# Fitting a minibinder to a DUF3052 protein

A proline on a target helix offers its nonpolar ring to the binder, with leucines, a valine and several charged residues filling out the site. The target is a DUF3052 domain-containing protein from Pseudomonadota, and a 65-residue minibinder meets it with two helices.

Target sequence: MGHEESRLAGNTAATSGTAGYSGKPLASKLGLGRGQAAALLGVPDTIGDIHGFDGFASVALALPETSRRAFDYVHLFVTERAALEAVAVRLLGVLKPDGMLWISWPKKSSRVPTDVTEDVLREILLPTGLVDVKVCAVDEIWSGLKFVIRKELRGAL

Starting binder: SEEDRMIELVHEAVREAKRIFDDIEKNPKFSKEEKKAAMAGHIDAMEFFADLLLFLARERRRQQQ

Predicted starting complex, target first:
């Protein structure tokens, strides 16, 4: 059972891994899983628990123009309402029926300027057919809100 | 800009589509099959609006260059 020793990658892995938050790894809180097709949209390079997750079957750093129902996991980091409005309906279209969309925006305590709030996310995304199901902190700066496609709409896919 | 205004109009249409879908889903006048068709119609409408928003985003970028 020597496999865990090969995962020790110095100070950064130790500080960003399981010790920085509530005692659960961020990957577990987000529901990251082996074999997922992932789209990481504006995810800060400093969030190693997402960028360093090695279980993804594929990772896109931008949405392909023609993708339909291609992703198990999409994570968008956003600070401006207008930027979310421009892509919101497309985010519905790229999710697999059982896929998840995480939207991250700055916490009030981070002092990062933003016109995005949890209520703004619902206002823009719920009309598309997405529904919010979970909130968590991503790190000291970013909150996350998880959306899935409403069950009633999944049957029509 | 004109593209910004059109993006706002698309979101108005998205909200109206949801109101229509919700009204159909809760109305006992419609059969199960008709409600399922409305759900499929909502998904088709969202795919159309997504393509429209992509086009408008490209046009906005082109105008700003």
């Amino acid at each position: 059972m020597g496999h865990e020793e090969s995962r020790l990658a110095g100070n950064t892995a130790a500080t960003s891994g399981t010790a920085g938050y509530s005692g659960k790894p961020l990957a577990s809180k987000l529901g990251l899983g082996r074999g997922q097709a992932a789209a990481l949209l504006g995810v800060p390079d400093t969030i190693g628990d997402i960028h360093g997750f090695d279980g993804f079957a594929s990772v896109a750093l931008a949405l392909p123009e023609t993708s339909r129902r291609a992703f198990d996991y999409v994570h968008l980091f956003v600070t401006e309402r207008a930027a979310l409005e421009a892509v919101a309906v497309r985010l519905l279209g790229v999710l697999k029926p059982d896929g998840m969309l995480w939207i991250s925006w700055p916490k009030k305590s981070s002092r990062v300027p933003t016109d995005v709030t949890e209520d703004v996310l619902r206002e823009i995304l719920l009309p598309t057919g997405l529904v919010d199901v979970k909130v968590c902190a991503v790190d000291e700066i970013w909150s996350g809100l998880k959306f899935v496609i409403r069950k009633e709409l999944r049957g029509a896919l | 800009s004109e593209e910004d205004r059109m993006i706002e109009l698309v979101h108005e249409a998205v909200r109206e589509a949801k109101r229509i879908f919700d009204d159909i889903e809760k109305n006992p006048k419609f059969s199960k099959e008709e409600k399922k068709a409305a759900m499929a119609g909502h998904i088709d409408a969202m795919e159309f609006f997504a393509d429209l928003l992509l086009f408008l985003a490209r046009e906005r970028r082109r105008q700003q260059q």

All structures and binding effects here are computed, not measured, and may be mistaken. Each variant makes swaps in the baseline, the best binder so far, and is compared with it.

## Contacts along both helices

Problem: Is A57Y predicted to improve binding, or to be a liability?

Solution: It improves predicted binding. Late in helix 2, A57 has no steady partner, whereas tyrosine reaches target A86. The added packing probably outweighs the loss of binder H11's hydrogen bond to the target E85 backbone. A57Y joins the baseline.

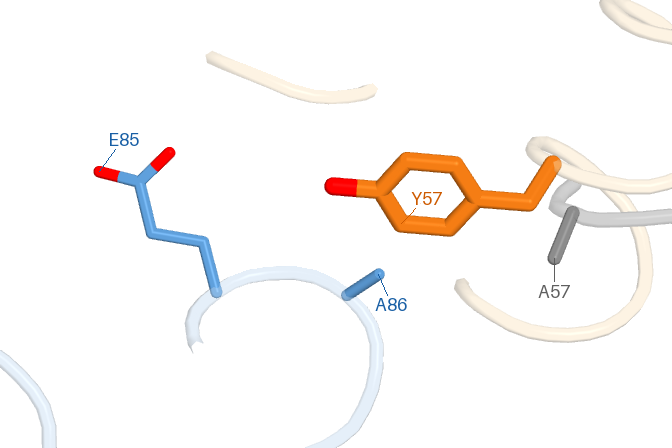
A57Y beside target E85 and A86, with the old side chain gray, the new one orange and target residues blue. Dashes in these pictures mark polar contacts in a single prediction; the discussion ignores those that don't recur across predictions.

Problem: Do D22E and M39L make the modelled association less stable?

Solution: Yes, far less stable. In helix 1, D22 forms a salt bridge with target R150; in helix 2, M39 rests against target E152 and L153. The variant cannot be placed reliably, so contacts cannot show which swap is responsible. Neither is kept.

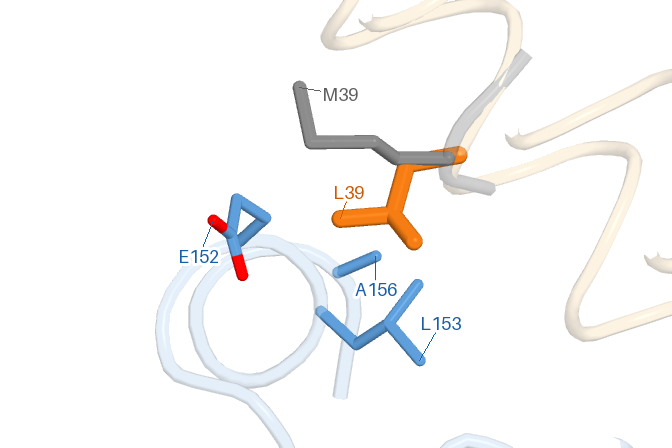
M39L laid onto the baseline pose, near target E152, L153 and A156.

Problem: Would I43V and M46I leave the binder binding any differently?

Solution: Yes, much more weakly, by prediction. Midway along helix 2, I43 touches target L153 and L157, while M46 nestles against target V89, L92 and T128. No dependable pose emerges. Shorter side chains may fit this largely nonpolar patch poorly, and the baseline stands.

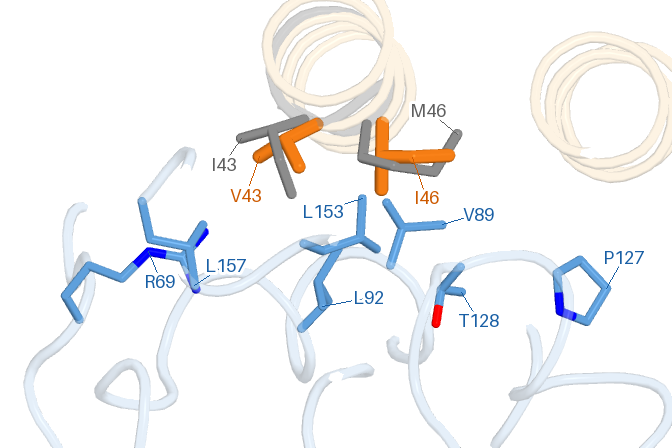
I43V and M46I laid onto the baseline pose, near target V89, L92, T128, L153 and L157.

Problem: Any predicted binding penalty from F21V?

Solution: Yes, a large one. F21 in helix 1 lies against target R150 and L153; with valine, the binder's placement is uncertain. Valine branches next to the backbone and suits helices poorly, which may matter more than losing the ring. The swap is dropped.

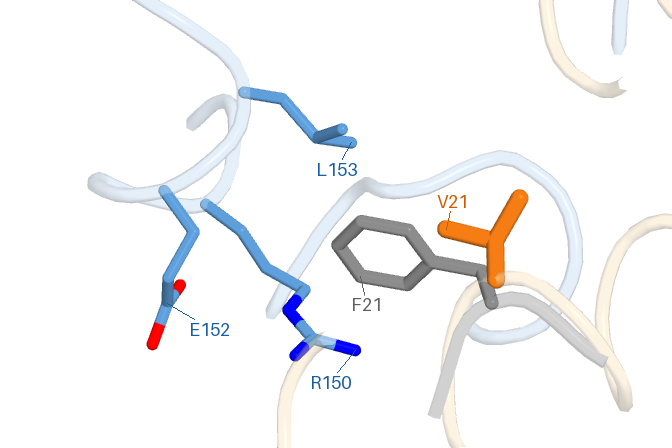
F21V laid onto the baseline pose, near target R150, E152 and L153.

Problem: In short, what is the expected effect of D22Q and M46F?

Solution: They are expected to diminish binding greatly. Glutamine lacks D22's charge for pairing with target R150, and a rigid ring may not fit where flexible M46 meets target V89, L92 and T128. Without a trustworthy pose, both explanations are tentative. The baseline stays.

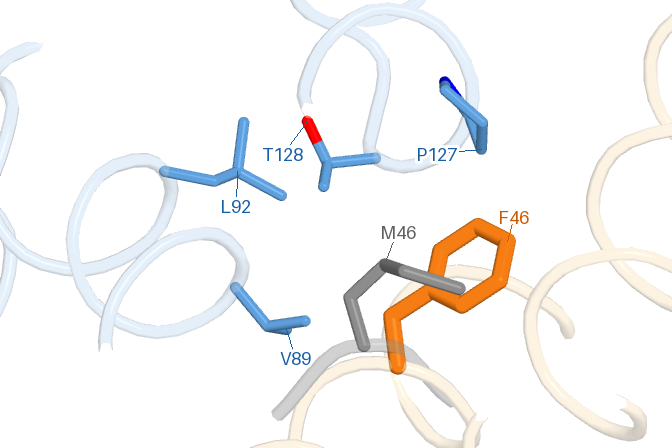
M46F laid onto the baseline pose, near target V89, L92, P127 and T128.

Problem: Do R15E and M39A improve predicted binding, or are they a liability?

Solution: They are a serious predicted liability. R15 in helix 1 leans on target P127, and M39 on target E152 and L153. Reversing one's charge while trimming the other leaves no reliable pose, and this pair alone cannot apportion the damage. It is set aside.

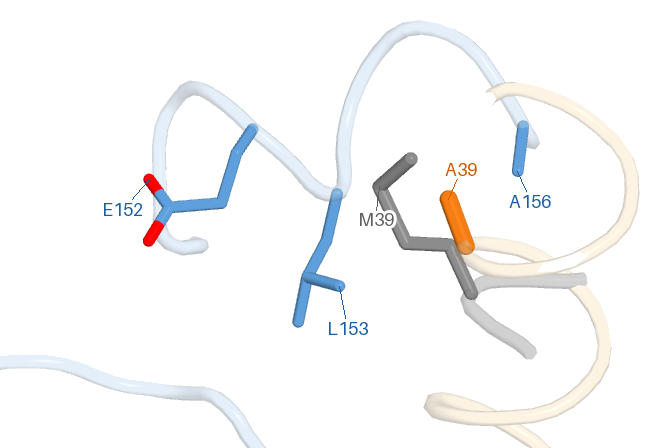
M39A near target E152, L153 and A156.

Problem: Does K18V make the modelled association less stable?

Solution: Yes, much less stable. K18 in helix 1 covers target L126 and P127, despite the like charge of target R150 nearby. The variant finds no convincing placement, perhaps because valine lacks the reach or weakens the helix. K18 stays.

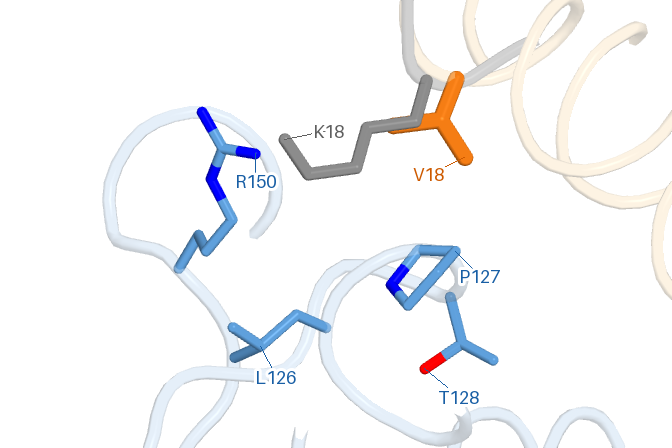
K18V near target L126, P127, T128 and R150.

## The far end of helix 2

Problem: Would L53W and Y57F change how the binder holds the target?

Solution: Yes, it is predicted to hold far more weakly. L53 touches target V89; tryptophan instead meets target A86 and R90 and hydrogen-bonds to the A86 backbone. F57 loses tyrosine's contact with target A86.

Binder H11 regains its bond to target E85, but binder F21 leaves target R150, binder M46 leaves target V89, and binder H42 loses its backbone hydrogen bond with target T128. The bulky tryptophan may unseat the central contacts, though neither swap is isolated. Both are dropped.

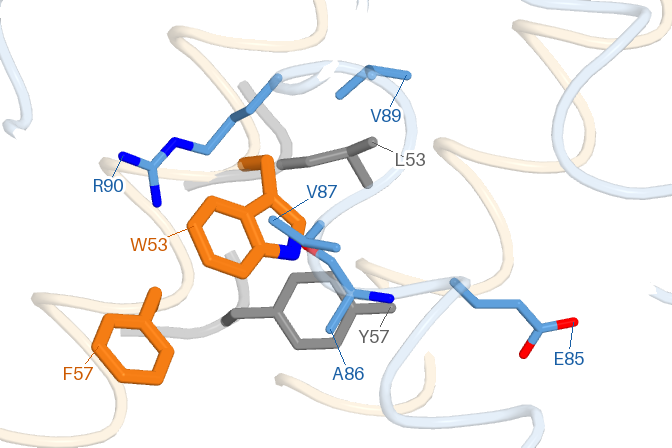
L53W and Y57F near target E85, A86, V89 and R90.

Problem: Any predicted binding penalty from R58N?

Solution: None to speak of, and no bonus either. In this comparison both arginine and asparagine only graze target E65, suggesting that this edge position contributes little. The baseline keeps R58.

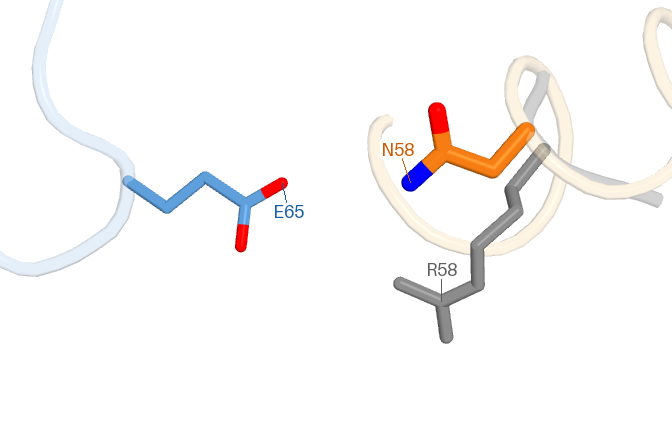
R58N near target E65.

## Around the target's C-terminal end

Problem: Briefly, what effect on binding is expected from F21Q and A40R?

Solution: They are expected to enhance it. A40 in helix 2 just brushes target A156, while the longer arginine hydrogen-bonds to that residue's backbone. Q21 gives up the ring's contacts with target R150 and L153, and binder D22 loses its salt bridge. The new bond may compensate, and glutamine suits an exposed helix, but credit cannot be divided. Both swaps enter the baseline.

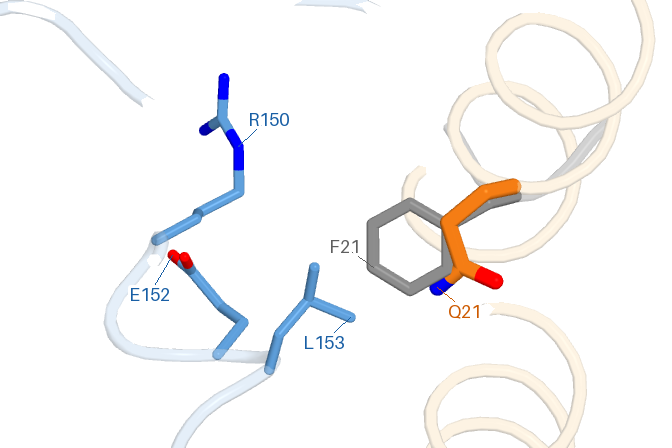
F21Q near target R150, E152 and L153.

Problem: Are R40L and E47W predicted to improve binding, or to be a liability?

Solution: They are a major predicted liability. L40 trades its hydrogen bond for packing against target L153, A156 and L157. W47, also in helix 2, replaces a salt bridge to target R69 with packing on target R69, L92, P97 and L157, plus a hydrogen bond to the L92 backbone.

The pose shifts: binder K36 and D51 gain contacts, but binder H11 leaves target E85, and binder V14 and R15 leave target P127. Helix 2's gains seem to come at helix 1's expense. Neither swap is kept.

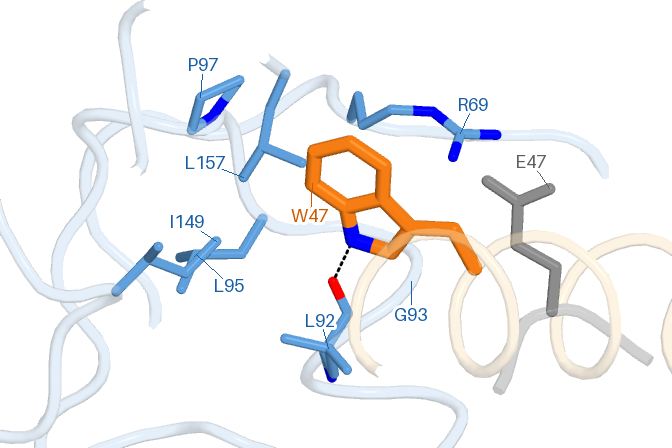
E47W near target R69, L92, P97 and L157.

## Helix 1 and the middle of the interface

Problem: Do H11Y and R58H make the modelled association less stable?

Solution: Yes, it becomes less stable. Y11 keeps histidine's packing on target E85, adding a hydrogen bond to its backbone and a contact with target V89. H58, however, loses the salt bridge that R58 makes with target E65 in this baseline. Since R58N is neutral in the earlier baseline, these contacts do not clearly explain the decline. The pair is dropped.

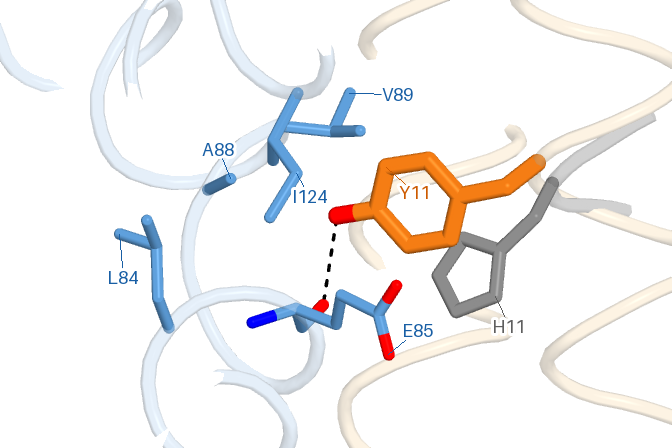
H11Y near target E85 and V89.

Problem: Would K18W and M46T leave the binder binding any differently?

Solution: Yes, far more weakly in the prediction. The binder adopts another pose: W18 abandons target L126 and P127 for target R122, D132, V135 and L145, while T46 only skims target V131, D132 and V133. Small, polar threonine probably cannot replace methionine as an anchor, though tryptophan may also drive the move. The baseline stands.

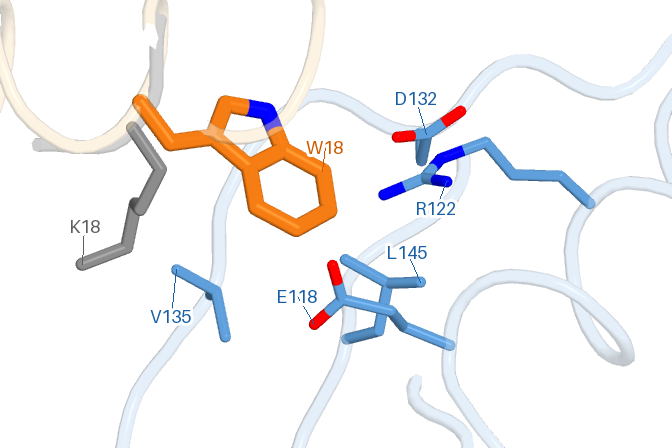
K18W near target R122, D132, V135 and L145, with the old binder laid onto the new pose.

Problem: Any predicted binding penalty from E3V and M39A?

Solution: None; the prediction is a bonus. Position 3, early in helix 1, has no lasting target contact either way. A39 keeps target L153 but releases target E152, which binder E25 now touches. Binder Q21 reaches target L153, and binder D22 again pairs with target R150.

Alanine may let its neighbours settle closer, although E3V could contribute. Both swaps are kept, and suspicion for the earlier R15E and M39A result shifts toward R15E.

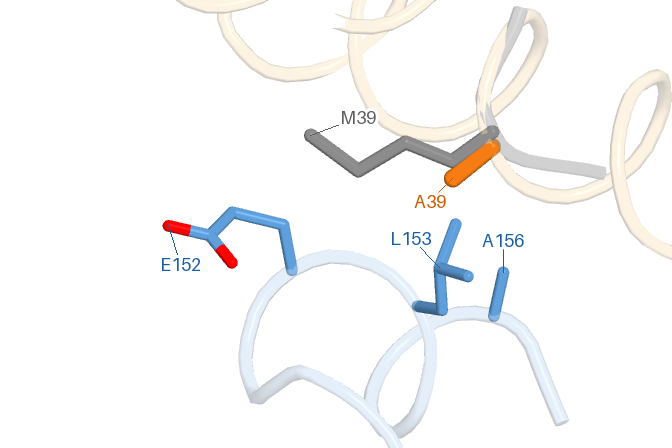
M39A beside target E152, L153 and A156.

Problem: What is the expected effect of R15E and M46I?

Solution: They are expected to diminish binding sharply. In a different pose, E15 leaves target P127 and sits near the like charge of target E118. I46 touches target V131 instead of V89, L92 and T128. Either swap could undermine the original fit, and neither is retained.

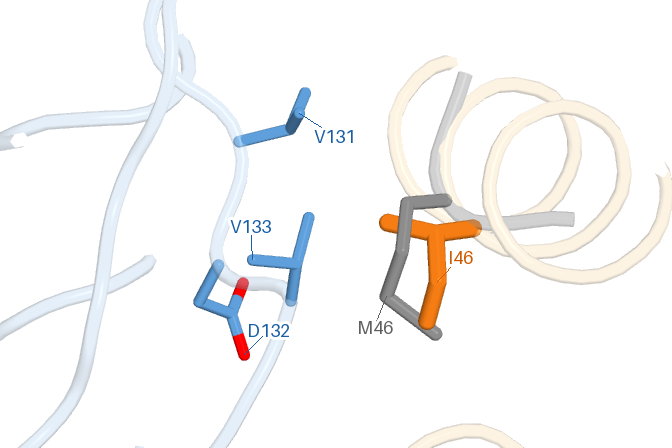
M46I near target V131, D132 and V133, with the old binder laid onto the new pose.

Problem: Do H11R and K18Y improve predicted binding, or are they a liability?

Solution: Neither; the prediction is about neutral. R11 adds a salt bridge with target E85. Y18 keeps target L126 and P127 and rests against target R150 without lysine's repulsion. Possibly offsetting this, binder K36 loses target A156, and binder E47 loses its bridge to target R69. The baseline is unchanged.

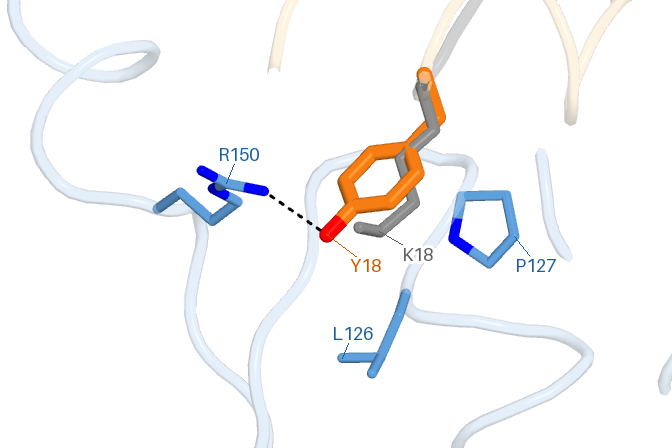
K18Y near target L126, P127 and R150.

Problem: Do K18Y and H42F make the modelled association less stable?

Solution: No, predicted stability is about the same, though the pose differs. Y18 moves off target L126 and P127, hydrogen-bonds to target R122 and D132, and lies along target D132 to V135 and L145. In helix 2, H42 touches target L153 and bonds to the target T128 backbone; F42 cannot make that bond and meets target V133. The new contacts may balance the lost ones. The baseline stays.

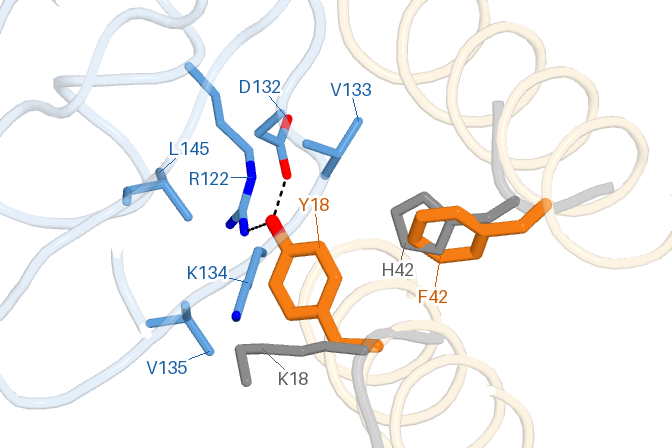
K18Y and H42F near target R122, D132 and V133, with the old binder laid onto the new pose.

## The whole interface

The best design carries E3V, F21Q, M39A, A40R and A57Y. It is predicted to bind far better than the start, with a confidently modelled interface.

Final binder: SEVDRMIELVHEAVREAKRIQDDIEKNPKFSKEEKKAAARGHIDAMEFFADLLLFLYRERRRQQQ

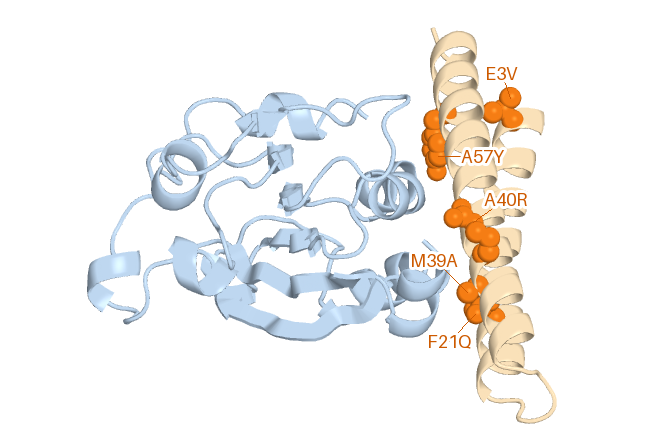
The final complex, target pale blue and binder pale orange, with side chains that differ from the start as orange spheres.

The predictions favor a nonpolar centre: binder M46 against target V89, L92 and T128, and binder I43 against target L153 and L157. Every variant replacing M46 fares far worse, though each includes another swap. Over target P127, they favor binder V14, R15 and a long side chain at 18, either lysine or tyrosine.

At the edges, they favor binder Y57 against target A86 and, as parts of paired swaps, polar Q21, small A39 and hydrogen-bonding R40. Acidic binder D22 and E47 complement target R150, R68 and R69, while position 58 tolerates asparagine. They disfavor valine at binder positions 18 and 21, and the combinations that put glutamate at 15 or tryptophan at 18, 47 or 53.